Interviewer: The target is a bacterial cytidine deaminase, an enzyme that converts cytidine to uridine, and the binder is a minibinder of 63 residues. What chemical problem does this site pose?

Designer: It is a greasy surface with charge at its edges. The target offers F15, A18 and L19 from a helix, L44, L84, L114 and V125 from strands, and W11 from a loop. Close by are its acids E46, D47 and E129. A binder has to cover the oily part snugly and still give the acids suitable partners.

Interviewer: Here are the two chains at the start.
Target sequence: MTGFLPPGGPWGDGFPEALMAQARHARERAYAPYSRFPVGAALLMEDGTVLWGCNVENASYGLTCCAERNAVGHMVLRGLTHPLAVAVAGPPGEPCFPCGACRQVLSEFNPALLVVVERGESLEVVSLEELLPRSFGPRDLESSR
Starting binder sequence: QPPSLRQFEIAFYAFAQIIDNAKKKGSKELKDWKRRFRKLVKRIKEVRGEEAVDDDEVKAILA

Co-folded model of the target and the binder:
């Protein structure tokens, strides 16, 4: 595989671009009639499997399920627990980072998880550990194991 | 069905990035990440053949 992920070609690909393309497709499936803000997530597993999630809104906002959490549900249903990366696609070009709750859910399985978001016409790759600690303050600390 | 070549490529380079991050941070998990990466490489070779993986690149990532 000398050209595993060829640099800068017409396919626009590295692992971040390929994973984000999956997240964008998942976004097309979202149920977001209230916010008009569809979100898709693509969760890359250690074995190469990619699992999708999309947000599912509810008129009762507390019942809304985020894309990342739905992707984790699919992961666990498939018997997989070793994610490597998640791409999150929100409004085109805008970074859509996991919120604090989703960050905690993802961190349960891989605190070093790579997070891929859009930034303009580029992608940004950061680890969950770097996204830290915009947490909910003491409550986030209390929910730690 | 086995992962496609594209899926393996994505996982390969995601592992490479995680290992690089772990090296830079002096993570105690680095040894485990390297072990899991070697498992992926073995799987790629089993499914797609020995020529599907550049051994020099693997050595550089594991260094």
């Amino acid at each position: 595989m000398t050209g595993f992920l060829p640099p800068g070609g017409p396919w626009g690909d590295g692992f971040p671009e390929a994973l984000m393309a999956q997240a964008r497709h998942a976004r097309e499936r979202a149920y977001a009639p209230y916010s008009r803000f569809p979100v898709g997530a693509a969760l890359l597993m250690e074995d190469g499997t990619v699992l999708w999630g999309c947000n599912v809104e509810n008129a009762s906002y507390g019942l809304t399920c985020c894309a990342e959490r739905n992707a984790v549900g699919h992961m666990v249903l498939r018997g997989l627990t070793h994610p490597l990366a998640v791409a999150v696609a929100g409004p085109p070009g805008e970074p859509c980072f996991p919120c604090g709750a989703c960050r905690q859910v993802l961190s349960e399985f891989n605190p070093a998880l790579l997070v891929v978001v859009e930034r303009g016409e580029s992608l940004e790759v950061v680890s969950l550990e770097e996204l830290l600690p915009r947490s909910f303050g003491p409550r986030d600390l209390e929910s730690s194991r | 069905q086995p992962p496609s070549l594209r899926q393996f490529e994505i996982a390969f380079y995601a592992f490479a990035q995680i290992i690089d991050n772990a090296k830079k941070k002096g993570s105690k998990e680095l040894k485990d990440w390297k072990r899991r990466f070697r498992k992926l490489v073995k799987r790629i070779k089993e499914v797609r053949g020995e020529e599907a993986v550049d051994d020099d690149e693997v050595k550089a990532i594991l260094a």

Designer: Every pose and every verdict here comes from a structure prediction model; no assay has measured any binding. In the starting model, the binder's helix 1 covers most of the greasy surface. Its K25 forms a salt bridge with the target's E129, and R36 on helix 2 forms one with the target's E46. That design is our first baseline.

Interviewer: Trial 1 is A14->E, in the middle of helix 1. What does the alanine do?

Designer: Binder A14 packs against the target's F15 and L84. With glutamate there, the design is far less likely to bind, by the model, and the baseline stays. The prediction no longer settles on a placement, so there are no new contacts to trust. Probably a negative charge is poorly suited to such an oily spot.

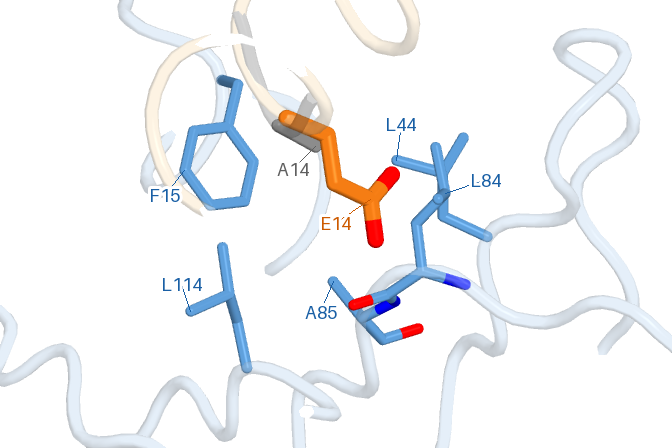
Binder A14->E near the target's F15, L44, L84, A85 and L114, with the old side chain in gray, the new one in orange and the target's residues in blue. In every panel, a dashed line is a polar contact in that particular model; the description keeps to bonds found in a majority of the models.

Interviewer: Trial 2 is A11->K, also on helix 1.

Designer: Binder A11 only grazes the target, near L44, M45, E46, G48 and L84. The lysine version underperforms the baseline in silico, so it is dropped. K11 does reach the target's D47 and G48, but the binder shifts. Q7 loses G48, I10 loses A18, and K25 loses its salt bridge with E129. A new attraction to one acid probably doesn't repay those losses.

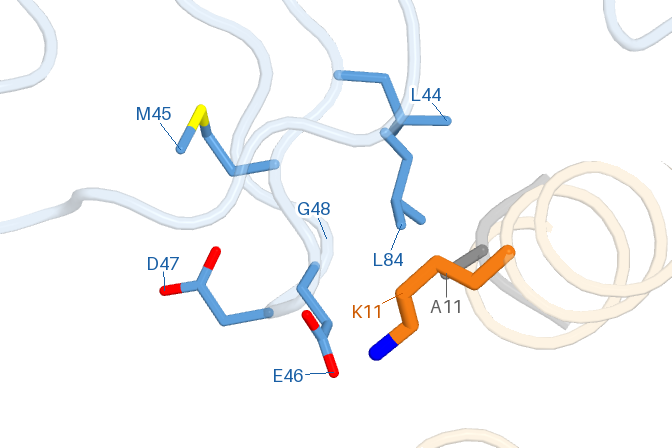
Binder A11->K near the target's L44, M45, E46, D47, G48 and L84.

Interviewer: Trial 3 returns to the original alanine at 14 and makes it a tyrosine, A14->Y.

Designer: The old contacts are again the target's F15 and L84. Tyrosine is less likely to bind, by the model, and the baseline holds. Y14 lies against the target's L19, L44, A85, L114 and V116, and binder E9 gains F15. So there is plenty of contact, yet a worse prediction. The ring may simply be too bulky here.

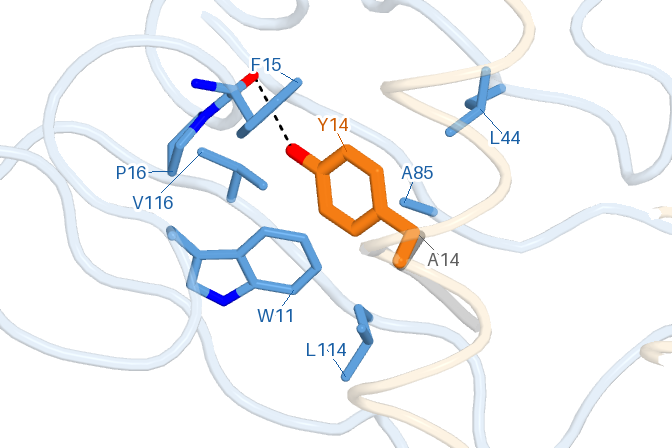
Binder A14->Y near the target's W11, F15, P16, L44, A85, L114 and V116.

Interviewer: Trial 4 makes two changes on helix 1, Q7->E and I10->M.

Designer: Binder Q7 packs on the target's G48, while I10 sits against F15, A18 and L44. The pair comes out level with the baseline, which we keep. The pose is different, though: E7 now skims the target's F109, N110, P111 and A112, and M10 rests on L84. With both changed at once, neither effect can be separated.

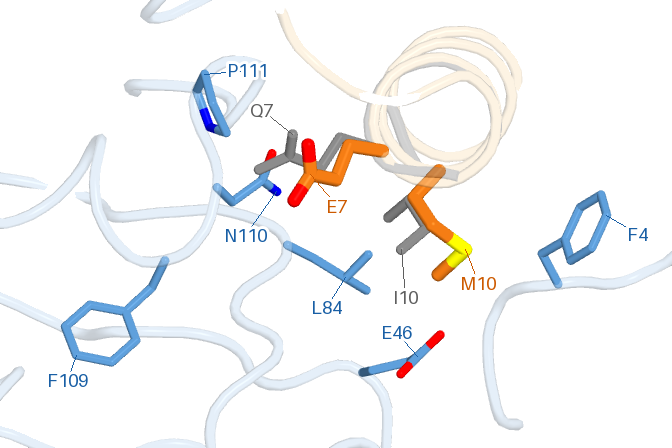
Binder Q7->E and I10->M near the target's F4, E46, L84, F109, N110 and P111.

Interviewer: Trial 5 is L40->R, on helix 2.

Designer: Binder L40 makes only slight contact with the target's E46. Arginine leaves predicted binding about where it was, so the baseline is unchanged. R40 now packs on the target's D47. Opposite charges should suit each other, but the model shows no clear benefit.

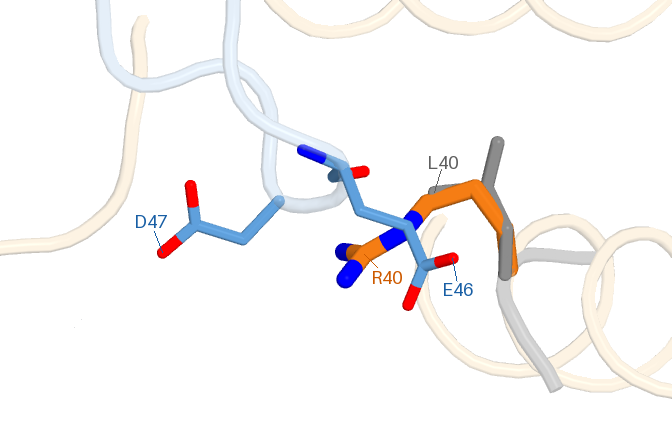
Binder L40->R near the target's E46 and D47.

Interviewer: Trial 6 pairs A14->S with I44->V on helix 2.

Designer: A14 has its usual neighbors, the target's F15 and L84, and binder I44 just brushes F4. Together the changes underperform in silico, and the baseline remains. S14 keeps L84 but not F15, V44 has no lasting target contact, and binder Q17 picks up W11. Serine's polarity may be unwelcome in a greasy spot, but the valine could share the blame.

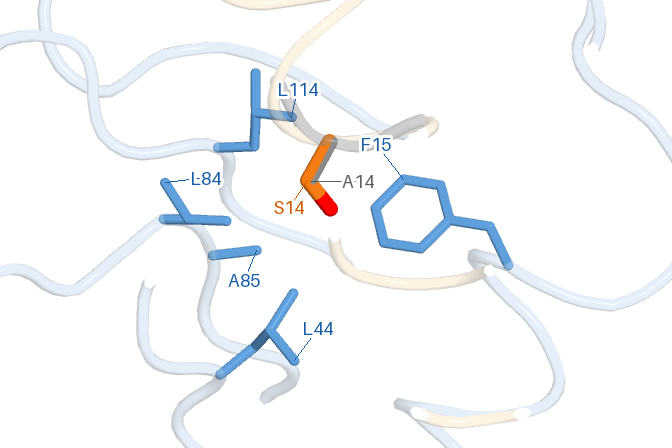
Binder A14->S near the target's F15, L44, L84, A85 and L114.

Interviewer: Trial 7 combines Q7->L on helix 1 with E57->I on helix 3.

Designer: Binder Q7 packs on the target's G48; E57 has no lasting target contact. The double change is about as likely to bind as the baseline, by the model, so nothing is carried forward. L7 moves to the target's V50 and I57 reaches F4. Two extra greasy side chains find greasy partners, without a visible gain.

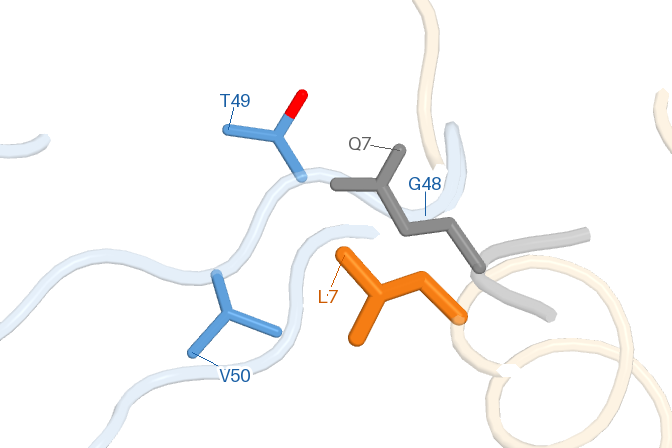
Binder Q7->L near the target's G48, T49 and V50.

Interviewer: Trial 8 is E50->A, in the loop between helices 2 and 3.

Designer: Binder E50 has no lasting contact with the target. Even so, alanine is less likely to bind, by the model, and we stay with the baseline. A50 touches nothing on the target either, but the whole pose differs. The contacts don't explain why.

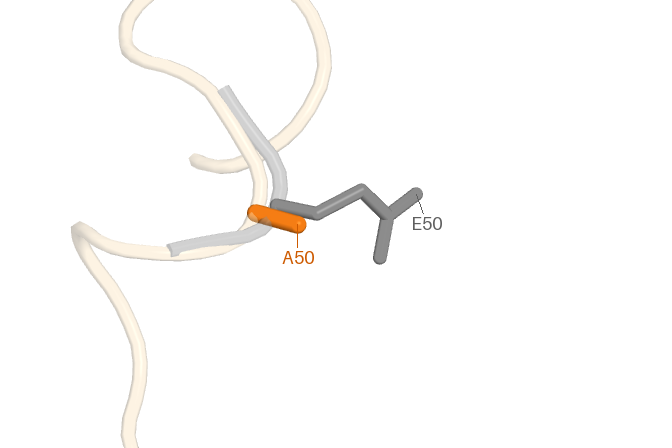
Binder E50->A, with no target residue close enough to be drawn.

Interviewer: Trial 9 changes two helix 1 residues, F12->H and I18->W.

Designer: Binder F12 packs on the target's F4, and I18 on L84 and L114. The double change falls far below the baseline in silico and is dropped. No reliable pose emerges, so new contacts can't be read. Histidine is more polar than phenylalanine and tryptophan is much larger than isoleucine; either could be the trouble.

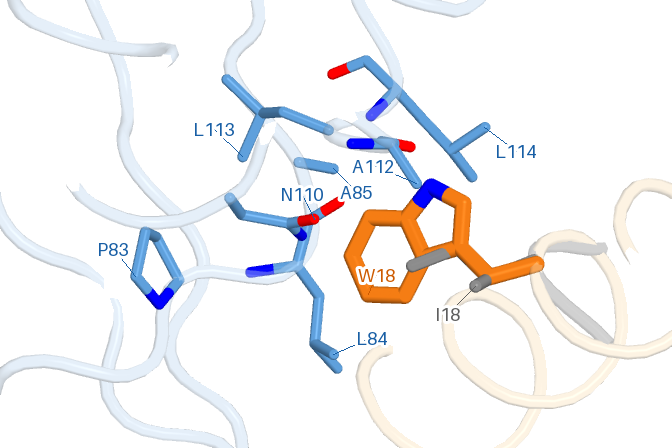
Binder I18->W near the target's P83, L84, A85, N110, A112, L113 and L114.

Interviewer: Trial 10 is A14->V, a modest increase in size.

Designer: The alanine still sits on the target's F15 and L84. Valine is less likely to bind, by the model, so A14 stays in the baseline. V14 touches more of the target: W11, F15, L44, L84 and L114. More greasy contact isn't rewarded here, perhaps because even this added bulk is awkward.

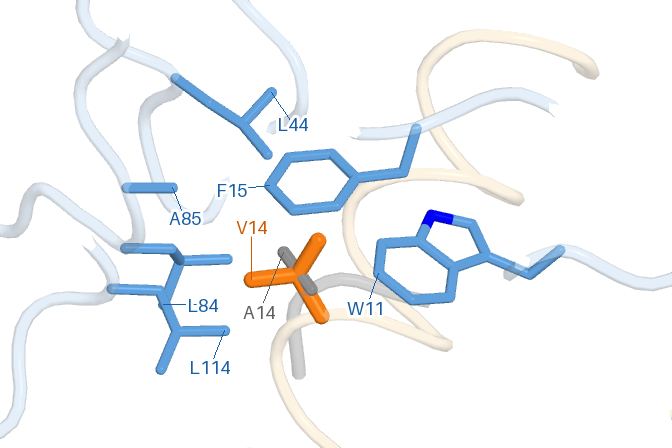
Binder A14->V near the target's W11, F15, L44, L84, A85 and L114.

Interviewer: Trial 11 is R36->F, on helix 2.

Designer: Binder R36 packs on the target's E46 and forms a salt bridge with it. Phenylalanine is far less likely to bind, by the model, and the baseline keeps its arginine. The pose can't be trusted. The likely reason is that an uncharged ring cannot answer the acid's negative charge.

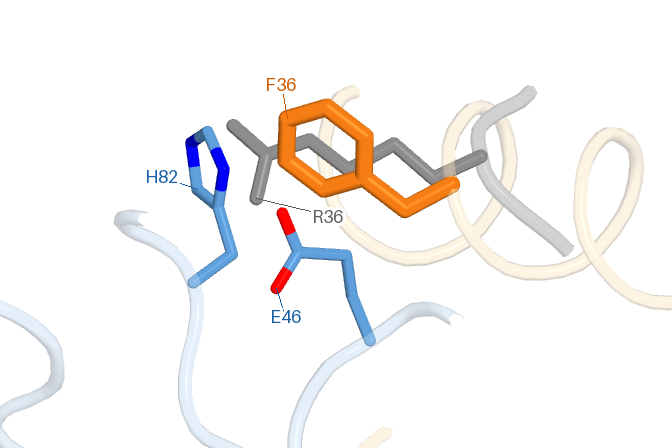
Binder R36->F near the target's E46 and H82.

Interviewer: Trial 12 pairs A14->G with W33->R on helix 2.

Designer: A14 covers the target's F15 and L84; binder W33 covers L84 and N110. The pair underperforms the baseline in silico and goes no further. G14 only grazes the target's F15 and L114, while R33 hydrogen-bonds to N110. Elsewhere, binder R6 hydrogen-bonds to the backbone of the target's own G14, and R36 gains H82. The new polar contacts may not make up for the lost greasy cover, but the two changes can't be told apart.

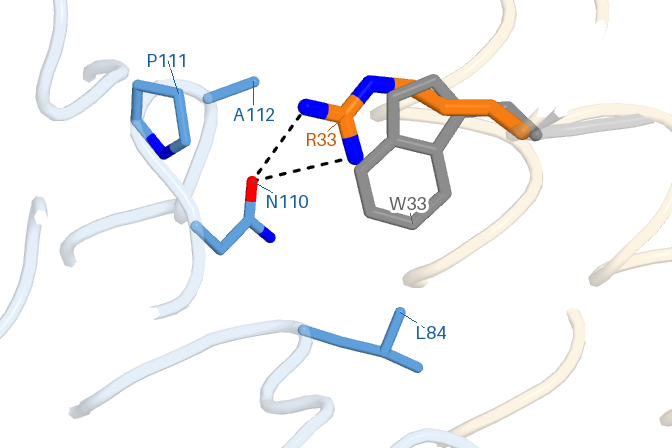
Binder W33->R near the target's L84, N110, P111 and A112.

Interviewer: Trial 13 is A52->M, in the loop before helix 3.

Designer: Binder A52 scarcely meets the target's F4. Methionine outperforms in silico, so A52->M joins the baseline. Oddly, M52 has no lasting contact with the target, so the contacts don't account for the gain.

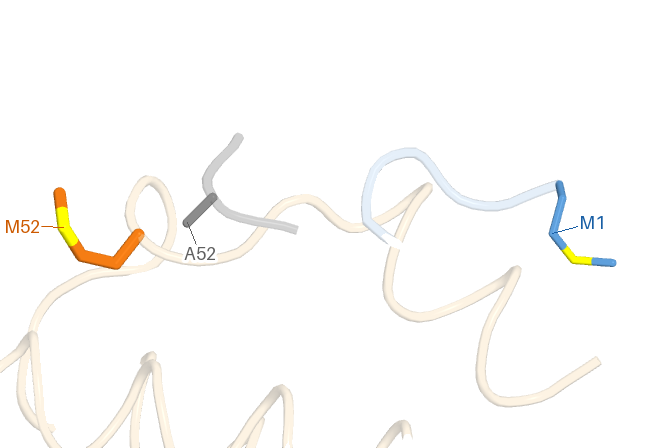
Binder A52->M near the target's M1.

Interviewer: Trial 14 tests I10->M alone, on the baseline that carries M52.

Designer: Binder I10 packs on the target's F15 and L44 here. The single change is far less likely to bind, by the model, and isoleucine stays. The pose is different: M10 lies against the target's L5, P10, W11 and L84, and its backbone hydrogen-bonds to W11. The flexible methionine seems to allow another placement, one the model rates poorly.

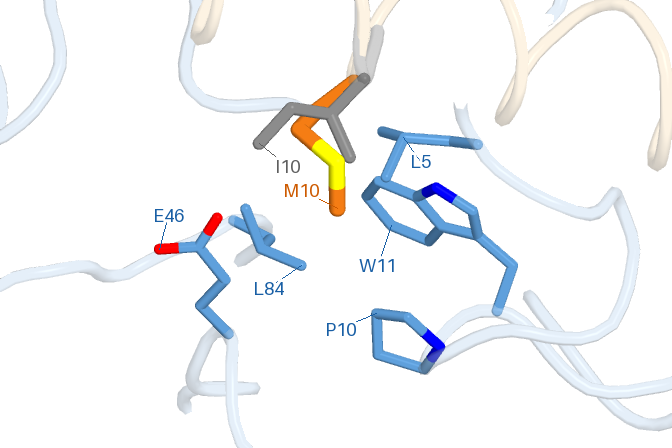
Binder I10->M near the target's L5, P10, W11, E46 and L84.

Interviewer: Trial 15 is E57->I alone, on helix 3.

Designer: Binder E57 lightly touches the target's F4. Isoleucine underperforms in silico, leaving the baseline as it was. I57 makes only light contact with the target's L5 and P6. A greasy side chain with so little to cover probably earns nothing, though that doesn't fully explain a loss.

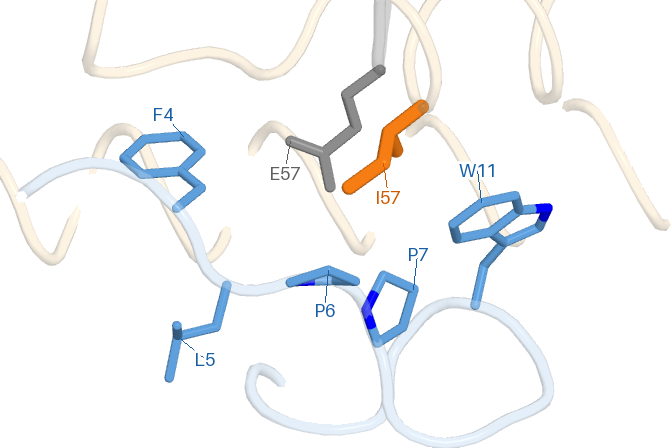
Binder E57->I near the target's F4, L5, P6, P7 and W11.

Interviewer: Trial 16 is Q17->Y, on helix 1.

Designer: Binder Q17 packs on the target's L114. Tyrosine is more likely to bind, by the model, and becomes part of the baseline. Y17 keeps L114 and adds V125; binder Y13 gains L5, while R36 loses its packing on E46. A large aromatic ring plausibly covers this greasy area better than glutamine does.

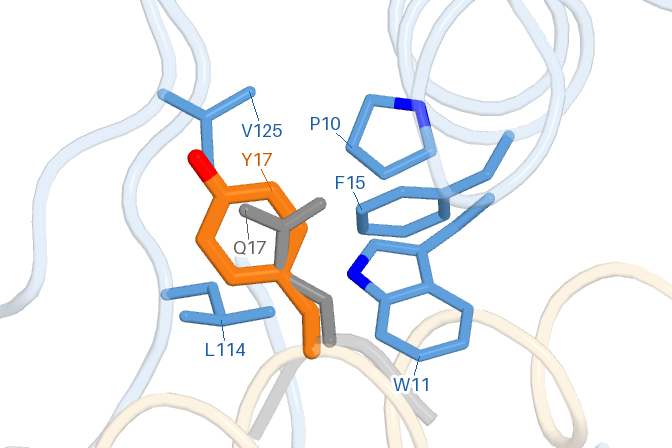
Binder Q17->Y near the target's P10, W11, F15, L114 and V125.

Interviewer: Trial 17 revisits the loop with M52->V.

Designer: In this baseline, binder M52 lightly touches the target's T2 and F4. Valine makes no real difference to predicted binding, so methionine stays. V52 brushes the target's M1 and F4, and R36 packs on E46 again. Either greasy side chain seems acceptable at this edge.

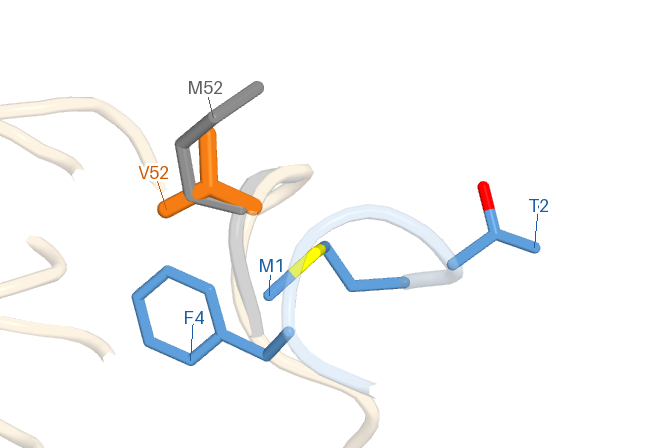
Binder M52->V near the target's M1, T2 and F4.

Interviewer: Trial 18 brings back I10->M, now with D54->N in the loop.

Designer: Binder I10 packs on the target's F15 and L44, and D54 has no lasting target contact. Together they outperform the baseline in silico, and both are carried forward. M10 now reaches the target's F15, A18, L19 and L44, though Y13 loses L5. N54 still touches nothing lasting. Methionine's longer side chain may suit this pocket in this pose, but D54->N could also matter.

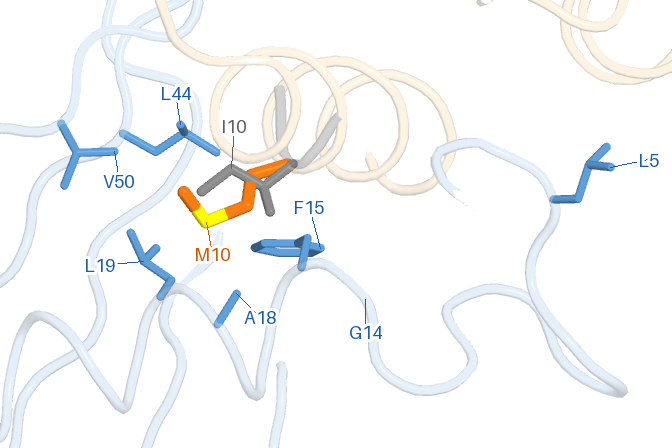
Binder I10->M near the target's L5, G14, F15, A18, L19, L44 and V50.

Interviewer: So which design is the overall best?

Designer: The one from trial 18, with I10->M, Q17->Y, A52->M and D54->N. By the model, it is far more likely to bind than the start, and its predicted interface is confident.
Final binder sequence: QPPSLRQFEMAFYAFAYIIDNAKKKGSKELKDWKRRFRKLVKRIKEVRGEEMVNDDEVKAILA

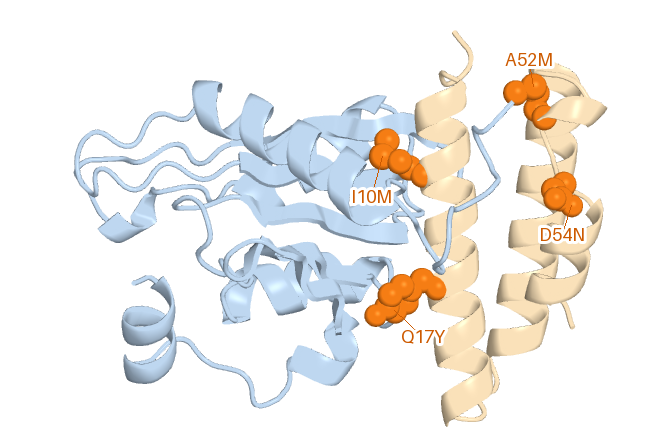
The whole final complex, with the target in pale blue, the binder in pale orange and the side chains that differ from the start as orange spheres.

Interviewer: What does this target want from a binder?

Designer: The predictions favor a greasy helix 1 with a small residue at its center. Position 14 is the clearest case: glutamate, tyrosine and valine each do worse alone, and serine and glycine do worse in company. Alanine, small and nonpolar, is the one to keep against the target's F15 and L84.

At 17, a large aromatic is favored. In the final model, Y17 covers the target's W11, L114 and V125, and its side chain hydrogen-bonds to V125's backbone. At 10, a greasy side chain meets the target's F15 and L44, but methionine's value depends on its setting: poor alone, level beside Q7->E, better beside D54->N on the later baseline.

On helix 2, keep the positive charge of R36 for the target's E46. W33 covers the target's L84 and N110, and K25 on helix 1 pairs with E129; both look worth keeping, though W33 is changed only alongside A14 and K25 never is.

Avoid charge or added bulk at 14, and avoid losing the arginine at 36. Don't assume that more contact means better binding: V14 and Y14 both argue against it. And be careful with residues far from the interface, since E50->A is predicted to hurt and A52->M to help, for reasons the contacts don't show.